Nanobody design against a Microvirga DUF6894 protein

The target was a DUF6894 domain-containing protein from Microvirga, possibly a single domain of it, with this sequence: MPLFFFHIRGVRQELSRDELGLEFPDVQTVYHETFCAARDIAIELTACGRSPRGCTIEVMNAAGELVFELPFSEALDHQIHHLLRRFLQ

The starting nanobody (VHH) was: QVQLQESGGGLVAAGGSLRLSCAASGNILSNAGYGWYRQAPGKERELVASINGYGTAEYADSVKGRFTISRDNAKNTVYLAMASLKPEDTAVYYCAAGALGRFPIYIEDEDLYSYWGQGTQVTVSS

Backbone model:
Amino acid sequence: MPLFFFHIRGVRQELSRDELGLEFPDVQTVYHETFCAARDIAIELTACGRSPRGCTIEVMNAAGELVFELPFSEALDHQIHHLLRRFLQ
Amino acid sequence: QVQLQESGGGLVAAGGSLRLSCAASGNILSNAGYGWYRQAPGKERELVASINGYGTAEYADSVKGRFTISRDNAKNTVYLAMASLKPEDTAVYYCAAGALGRFPIYIEDEDLYSYWGQGTQVTVSS
């Protein structure tokens, strides 16, 4: 299975590098898992009165190419929209 | 509703060893990530070591080869084994936890940790 690396870029633009990576069968799977993890982190921080806004997960392949990036704010905003749709229906 | 309790600090001679423990209680996820931070007098808090939900560890350059972070998921406890201690390691050591989960990564941004312990003092005498 392909290897993907999960770097985190902080609010001060510092990069925390993933030196080991994780194997996933495809990009769709890695995107879904990354989104769920970012959402869980963001929800927990929000419940504690903290915010991950301004931080971003940068996902790289083994060739060092950017596959996608996912701001924590995007994962949190999507969860808020999902809950609002369910509430309003 | 997650509480972290550090223990194992104390006074030790230079070159000595200590083992810090951080027991997590409450509704903590089994795949939570943990970090150890330290703060020396008059200095900012700095990350020392972190461990993710799968047991992957990262270290600050200043402690690589001397400190080892580990976890016991059955006890919801994380450890910091400190060897070859130097006076420069003197600080209050804090445990932090959060839903870091699947990420095998070193998190320097302390704002990404949801829960913090009260700290334990480590003093290394010359």

The site spanned a target helix (Glu33 to Cys48), strand residues including Phe6, Ile8 and Ser16, and loops carrying Arg12, Asp18 to Leu22, and Arg50. Numbering ran sequentially along each chain, without an antibody scheme. Nothing was measured: all structures and outcomes were a model's predictions. In each round, a script mutated the current lead, the best design so far.

1. The starting nanobody, whose position on the target was uncertain, received tyrosine in place of Phe103 and leucine in place of Ile105, both in CDR3. The pair was predicted to impair binding. The variant could not be placed reliably either, so no contact explained the effect of the added hydroxyl or shifted branch.

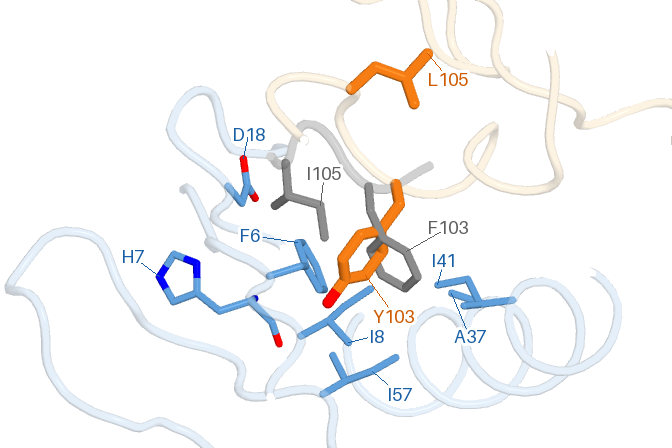
Tyrosine in place of Phe103 and leucine in place of Ile105, old side chains gray and new ones orange, with target residues including Phe6, Ile8 and Ala37 in blue. Dashes in these pictures mark polar contacts in a single prediction; some don't hold up in repeat predictions, and the text doesn't count them.

2. Lysine in place of Gly98 and serine in place of Leu112 altered two more CDR3 residues without known partners. By the model, this variant was less likely to bind. It gained a charge and lost a hydrophobic side chain, but its pose stayed unsettled, leaving the cause open.

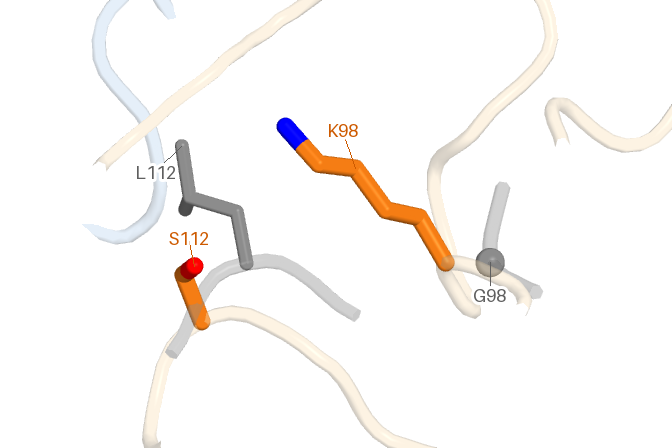
Serine in place of Leu112 and lysine in place of Gly98, the old binder overlaid on the new pose, with no target residue near enough to draw.

3. Still without contacts to go on, this round put isoleucine in place of Leu112 and phenylalanine in place of Ser114. Predicted affinity was lower. No dependable arrangement emerged to show why, and the starting design remained the current lead.

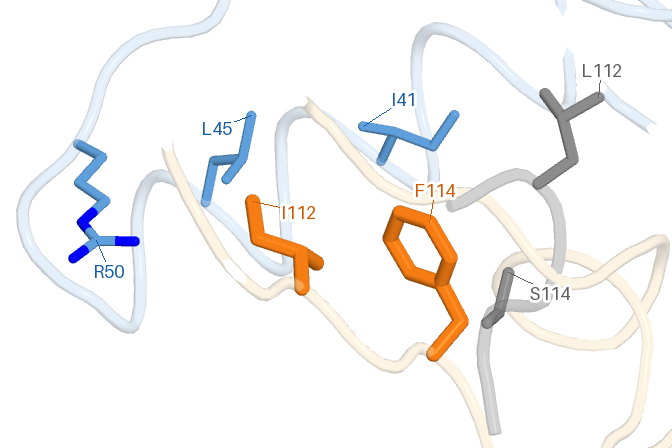
Isoleucine in place of Leu112 and phenylalanine in place of Ser114, the old binder overlaid on the new pose, with target Ile41, Leu45 and Arg50.

4. Glycine in place of Thr56 (CDR2), serine in place of Glu108 and alanine in place of Asp111 changed three residues with undefined contacts. The modelled interface improved, and the variant became the current lead. Ser108 hydrogen-bonded to target Ser16, Gly56 grazed target Leu20, and Ala111 brushed target Leu45 and Ser51. A small hydroxyl side chain may have suited the strand better than glutamate, though no mutation was tested alone.

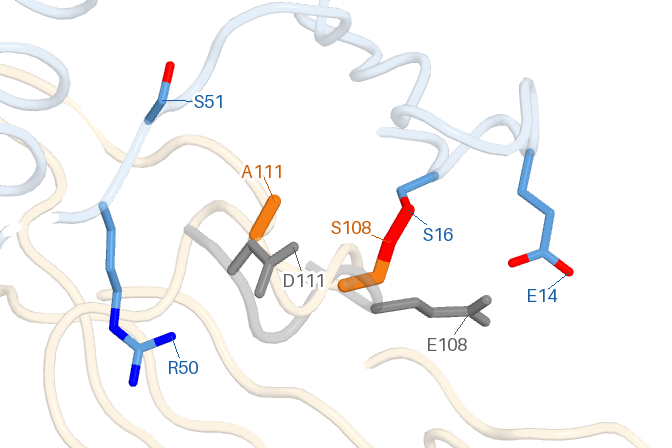
Alanine in place of Asp111 and serine in place of Glu108, with target Glu14, Ser16, Arg50 and Ser51.

5. Next came glutamate in place of Tyr106, methionine in place of Ala111 and tyrosine in place of Leu112. The first two positions had made only light contacts, while Leu112 had nestled among target Ile8, Pro52, Cys55 and Phe72. The set was predicted to destabilize the complex. The pose became uncertain, perhaps because that nonpolar patch poorly accommodated tyrosine's hydroxyl.

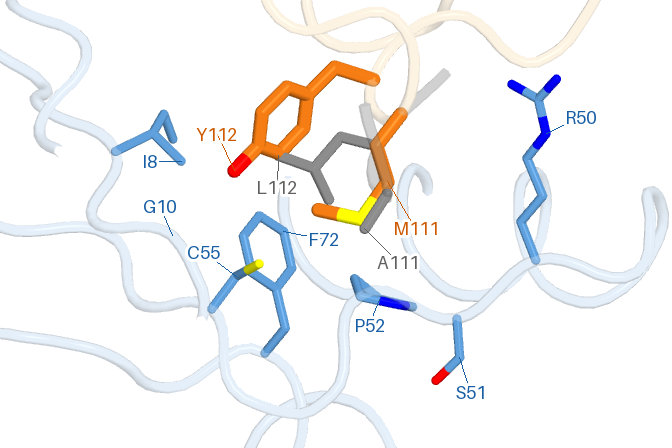
Tyrosine in place of Leu112 and methionine in place of Ala111, with target Ile8, Arg50, Pro52, Cys55 and Phe72.

6. The mutations were glycine in place of Ala99, proline in place of Phe103 and glutamine in place of Tyr113. Ala99's backbone had hydrogen-bonded to target Glu44, Phe103 had rested against target Phe6, Thr34 and Ala37, and Tyr113 had skimmed target Leu45 and Arg50. Predicted affinity was far lower. No reliable pose remained; losing the aromatic ring and altering backbone flexibility could both have contributed.

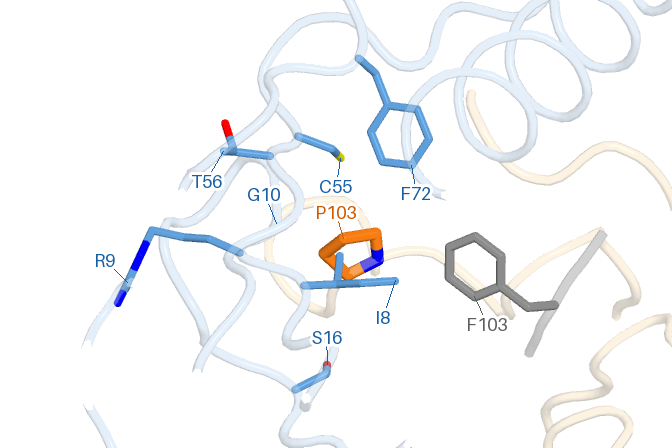
Proline in place of Phe103, the variant overlaid on the earlier pose, with target Ile8, Ser16, Cys55 and Phe72.

7. CDR3 received glycine in place of Leu100, which had lightly touched target Ile41, and serine in place of Pro104, which had lain against target Leu22. Together they were predicted to improve binding greatly, and both were carried forward. Gly100 grazed target Ile8, Ile41 and Glu44, and Ser104 grazed target Phe6 and Ser16 to Asp18. Binder Ile105 moved from target Ile8 to Leu20, and Ser108 gained a hydrogen bond to the backbone of target Leu15. With the new residues touching so lightly, a more flexible loop may have let their neighbours settle better.

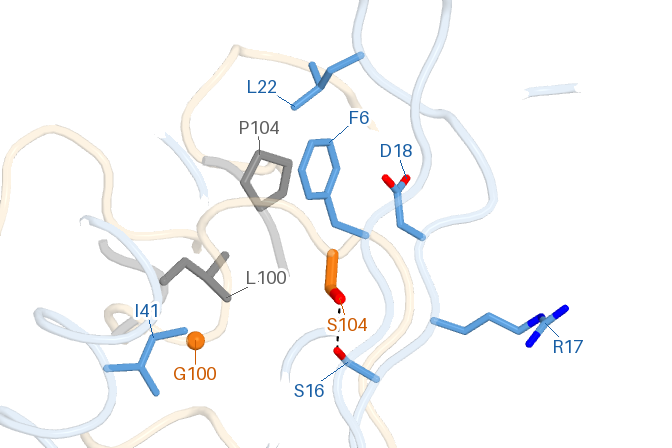
Serine in place of Pro104 and glycine in place of Leu100, with target Phe6, Ser16, Asp18, Leu22 and Ile41.

8. This round tried phenylalanine in place of Tyr106, which had shared a backbone-to-backbone hydrogen bond with target Arg17, and alanine in place of Ser114, which had contacted target Glu44. Predicted affinity was essentially unchanged, so the current lead stayed. Ala114 kept its contact, while Phe106 only brushed target Ser16. New packing elsewhere, including binder Arg102 on target Asp40, may have offset losses such as the bonds to target Glu33.

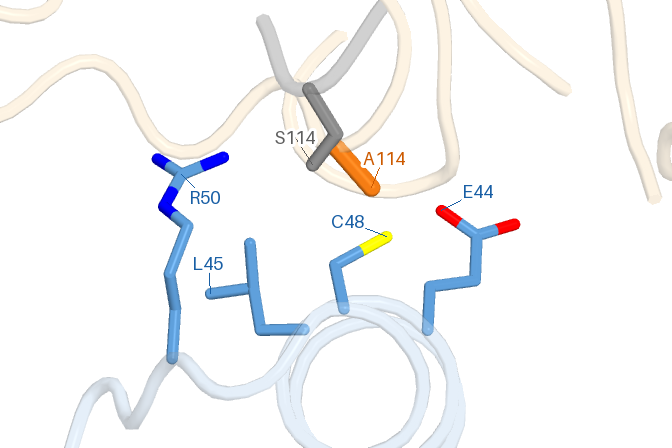
Alanine in place of Ser114, with target Glu44, Leu45, Cys48 and Arg50.

9. The variant carried leucine in place of Glu58, methionine in place of Phe103 and glycine in place of Ile107. Glu58 had lacked a steady partner, Phe103 had pressed against target Phe6, Leu22 and Ala37, and Ile107 had grazed target Ser16. The modelled interface deteriorated sharply. Leu58 met target Glu19 and Met103 additionally reached target Phe24 and Glu33, but Gly107 held no contact and Ser108 lost its bond to target Leu15. Wider contact may not have compensated for losing a rigid ring and loosening the loop.

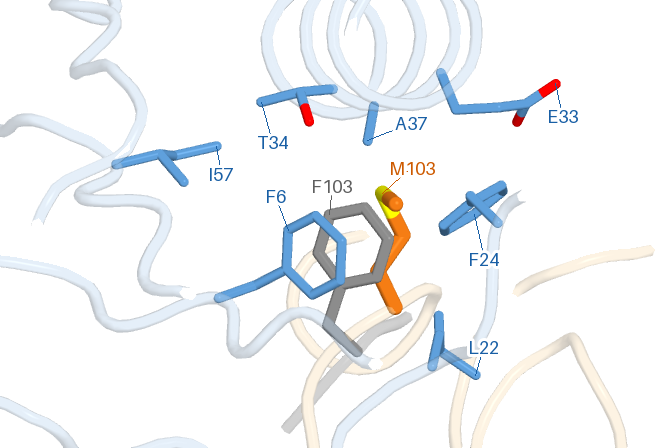
Methionine in place of Phe103, with target Phe6, Leu22, Phe24, Glu33 and Ala37.

10. Arginine in place of Gly98 came with phenylalanine in place of Leu112. The glycine had just reached target Glu44, and the leucine had leaned on target Ile8. By the model, the result was much less likely to bind. Arg98 still only grazed target Glu44, while Phe112 spread across target Ile8, Ile41, Leu45, Pro52, Cys55 and Phe72. The pose shifted, bringing binder Glu58 near the like charge of target Asp18 and weakening contact with the helix. Added bulk may have displaced the nanobody.

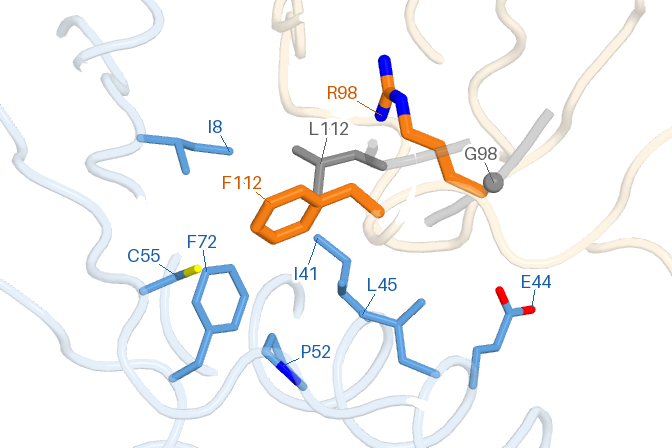
Phenylalanine in place of Leu112 and arginine in place of Gly98, with target Ile8, Ile41, Glu44 and Phe72.

11. Two tyrosines changed, with serine in place of Tyr54 and phenylalanine in place of Tyr115. Tyr54 had covered target Leu22 and hydrogen-bonded to target Glu33; Tyr115 had lain against target Glu44 and Cys48. The pair was predicted to destabilize the complex severely. Phe115 kept its partners, but Ser54 had none and the pose moved, suggesting that the missing ring at position 54 mattered more.

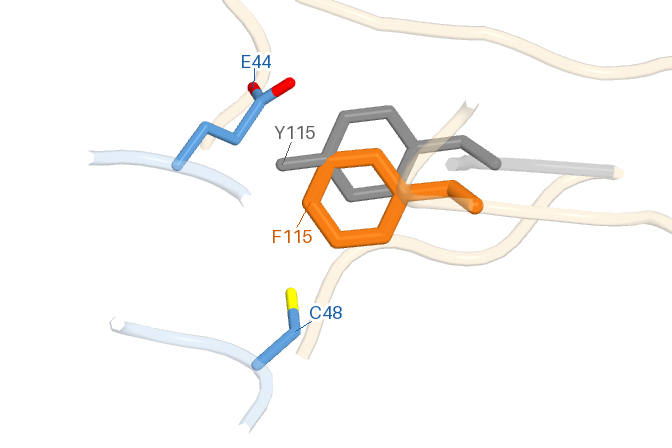
Phenylalanine in place of Tyr115, with target Glu44 and Cys48.

12. Aspartate in place of Asn52 accompanied arginine in place of Ser108. Asn52 had skimmed target Leu20, and Ser108 had hydrogen-bonded to the backbone of target Leu15. Predicted affinity was much lower. The model could no longer place the nanobody with confidence. Arginine may have been too long beside the strand, or aspartate unwelcome near the target's acidic loop.

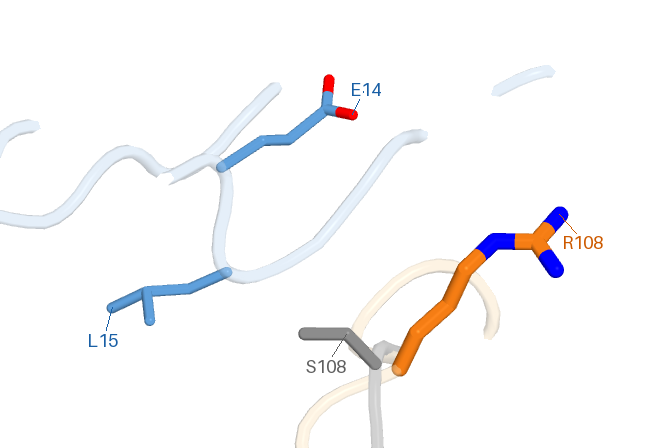
Arginine in place of Ser108, the variant overlaid on the earlier pose, with target Glu14 and Leu15.

13. This round combined arginine in place of Tyr54, glutamate in place of Ala111 and phenylalanine in place of Leu112. Tyr54 had engaged target Leu22 and Glu33, Ala111's backbone had bonded to target Arg50, and Leu112 had contacted target Ile8. The combination was predicted to impair binding greatly. Arg54 retained only the Leu22 contact, Glu111 kept the backbone bond, and Phe112 added target Cys55 and Phe72. As in round 10, the pose shifted, hinting that phenylalanine was too bulky here, though it was never tested alone.

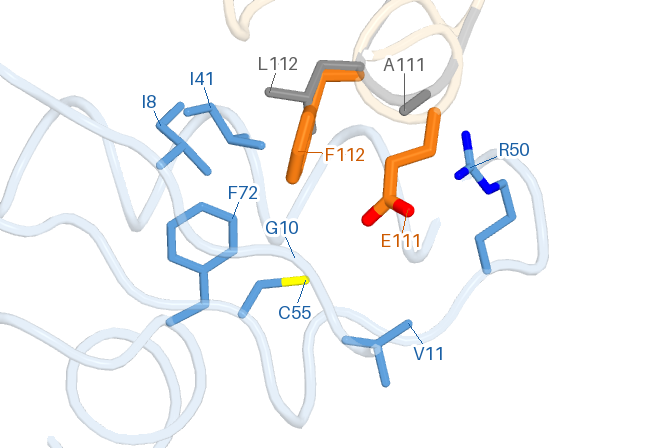
Phenylalanine in place of Leu112 and glutamate in place of Ala111, with target Ile8, Arg50, Cys55 and Phe72.

14. CDR3 took methionine in place of Gly98, asparagine in place of Ser104 and isoleucine in place of Tyr115. Gly98 had brushed target Glu44, Ser104 had brushed target Phe6 and Ser16 to Asp18, and Tyr115 had rested on target Glu44 and Cys48. The model judged this variant far less likely to bind. Its placement was unreliable, possibly because larger residues crowded positions 98 and 104.

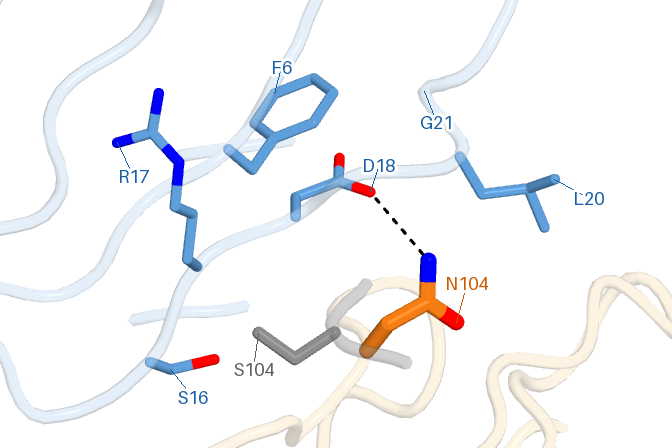
Asparagine in place of Ser104, with target Phe6, Ser16, Arg17 and Asp18.

15. The mutations were glutamine in place of Gly56, proline in place of Ile105 and aspartate in place of Ala111. Gly56 had grazed target Leu20, Ile105 had packed against it, and Ala111's backbone had bonded to target Arg50. The set was predicted to stabilize the complex, and the variant became the current lead. Gln56 and Pro105 both lay against target Leu20, and Gln56 hydrogen-bonded to the backbone of target Gly21. Asp111, the starting residue restored, contacted target Val11 and formed salt bridges with target Arg12 and Arg50. These gains apparently outweighed lost bonds to target Glu33 and Leu15, and suggested that round 4 had benefited from its other mutations.

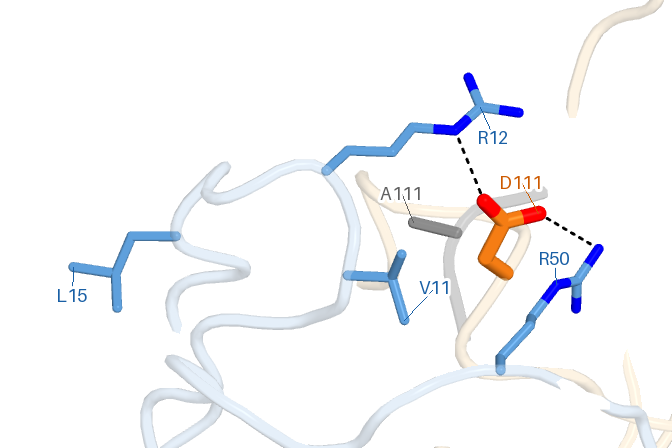
Aspartate in place of Ala111, with target Val11, Arg12, Leu15 and Arg50.

16. Histidine in place of Phe103 was paired with isoleucine in place of Asp109. Phe103 had sat among target Phe6, Leu22, Glu33, Thr34 and Ala37. Asp109 had formed a salt bridge with target Arg12 and hydrogen bonds to the backbone of target Val11 and Arg12. The modelled interface deteriorated greatly. In a shifted pose, His103 met target Cys36 and Ala37 and hydrogen-bonded to target Asp40, while Ile109 made only glancing contacts. Histidine was probably too polar for the original pocket, and isoleucine could not reproduce the carboxylate's bonds.

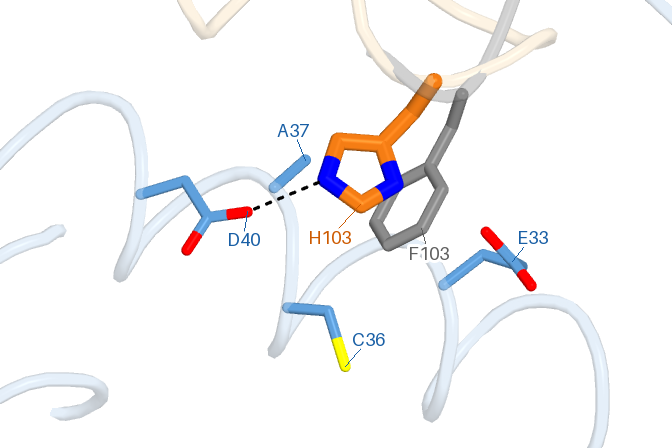
Histidine in place of Phe103, the old binder overlaid on the new pose, with target Glu33, Cys36, Ala37 and Asp40.

17. This round introduced tyrosine in place of Gln56, aspartate in place of Tyr106 and phenylalanine in place of Ser108. Gln56 had engaged target Leu20 and Gly21, Tyr106 had lain along target Asp18 to Leu20, and Ser108 had hydrogen-bonded to target Ser16. Predicted affinity was lower. Tyr56 contacted target Leu20 and Leu22, Asp106 merely grazed target Arg17 and Glu19, and Phe108 found no steady partner. Binder Asp109 also lost its hydrogen bonds to the target backbone. The missing bonds and an acid beside an acidic loop were plausible causes.

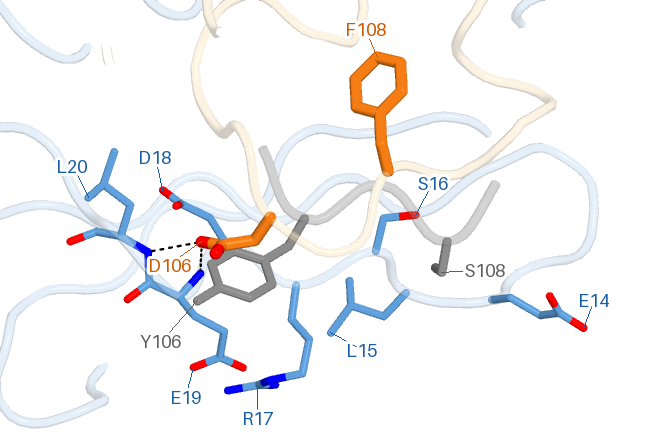
Aspartate in place of Tyr106 and phenylalanine in place of Ser108, with target Glu14 to Leu20.

The best design came from round 15, with a confidently modelled interface and far higher predicted affinity than the start. It carried glutamine in place of Thr56, glycine in place of Leu100, serine in place of Pro104, proline in place of Ile105 and serine in place of Glu108.

Its sequence was: QVQLQESGGGLVAAGGSLRLSCAASGNILSNAGYGWYRQAPGKERELVASINGYGQAEYADSVKGRFTISRDNAKNTVYLAMASLKPEDTAVYYCAAGAGGRFSPYISDEDLYSYWGQGTQVTVSS

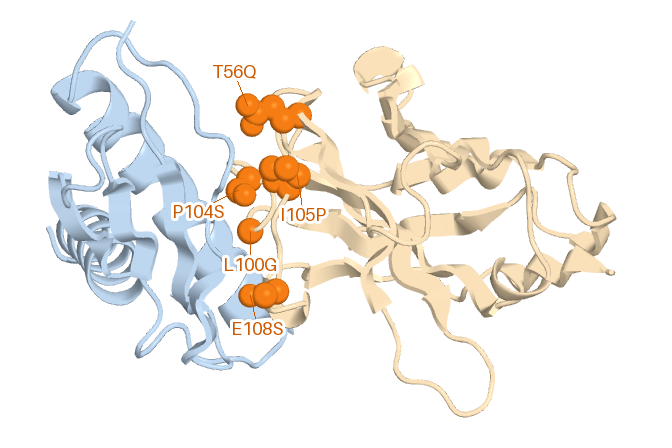
The whole final complex, target pale blue and binder pale orange, with side chains that differ from the start as orange spheres.

The predictions favored an interface carried mainly by CDR3, although individual roles were inferred from grouped mutations. Its nonpolar anchors were Phe103 among target Phe6, Leu22 and Ala37, and the medium-sized Leu112 on target Ile8. The binder's Tyr54, Gln56, Pro105 and Tyr106 covered the target loop around Leu20 and Leu22. Acids at binder positions 109 and 111 answered target Arg12 and Arg50, and a small hydroxyl side chain at 108 suited target Ser16. Along the helix, binder Arg102 paired with target Asp40, while Ala99, Ser114 and Tyr115 engaged target Glu44.

The predictions also favored small residues at binder positions 98, 100 and 104. They went against variants that removed the aromatic ring of Tyr54, replaced Phe103, Asp109 or Leu112, enlarged Ser108, or placed new acids near target Asp18 and Glu19. Extra hydrophobic contact did not improve predicted binding when the pose shifted with it.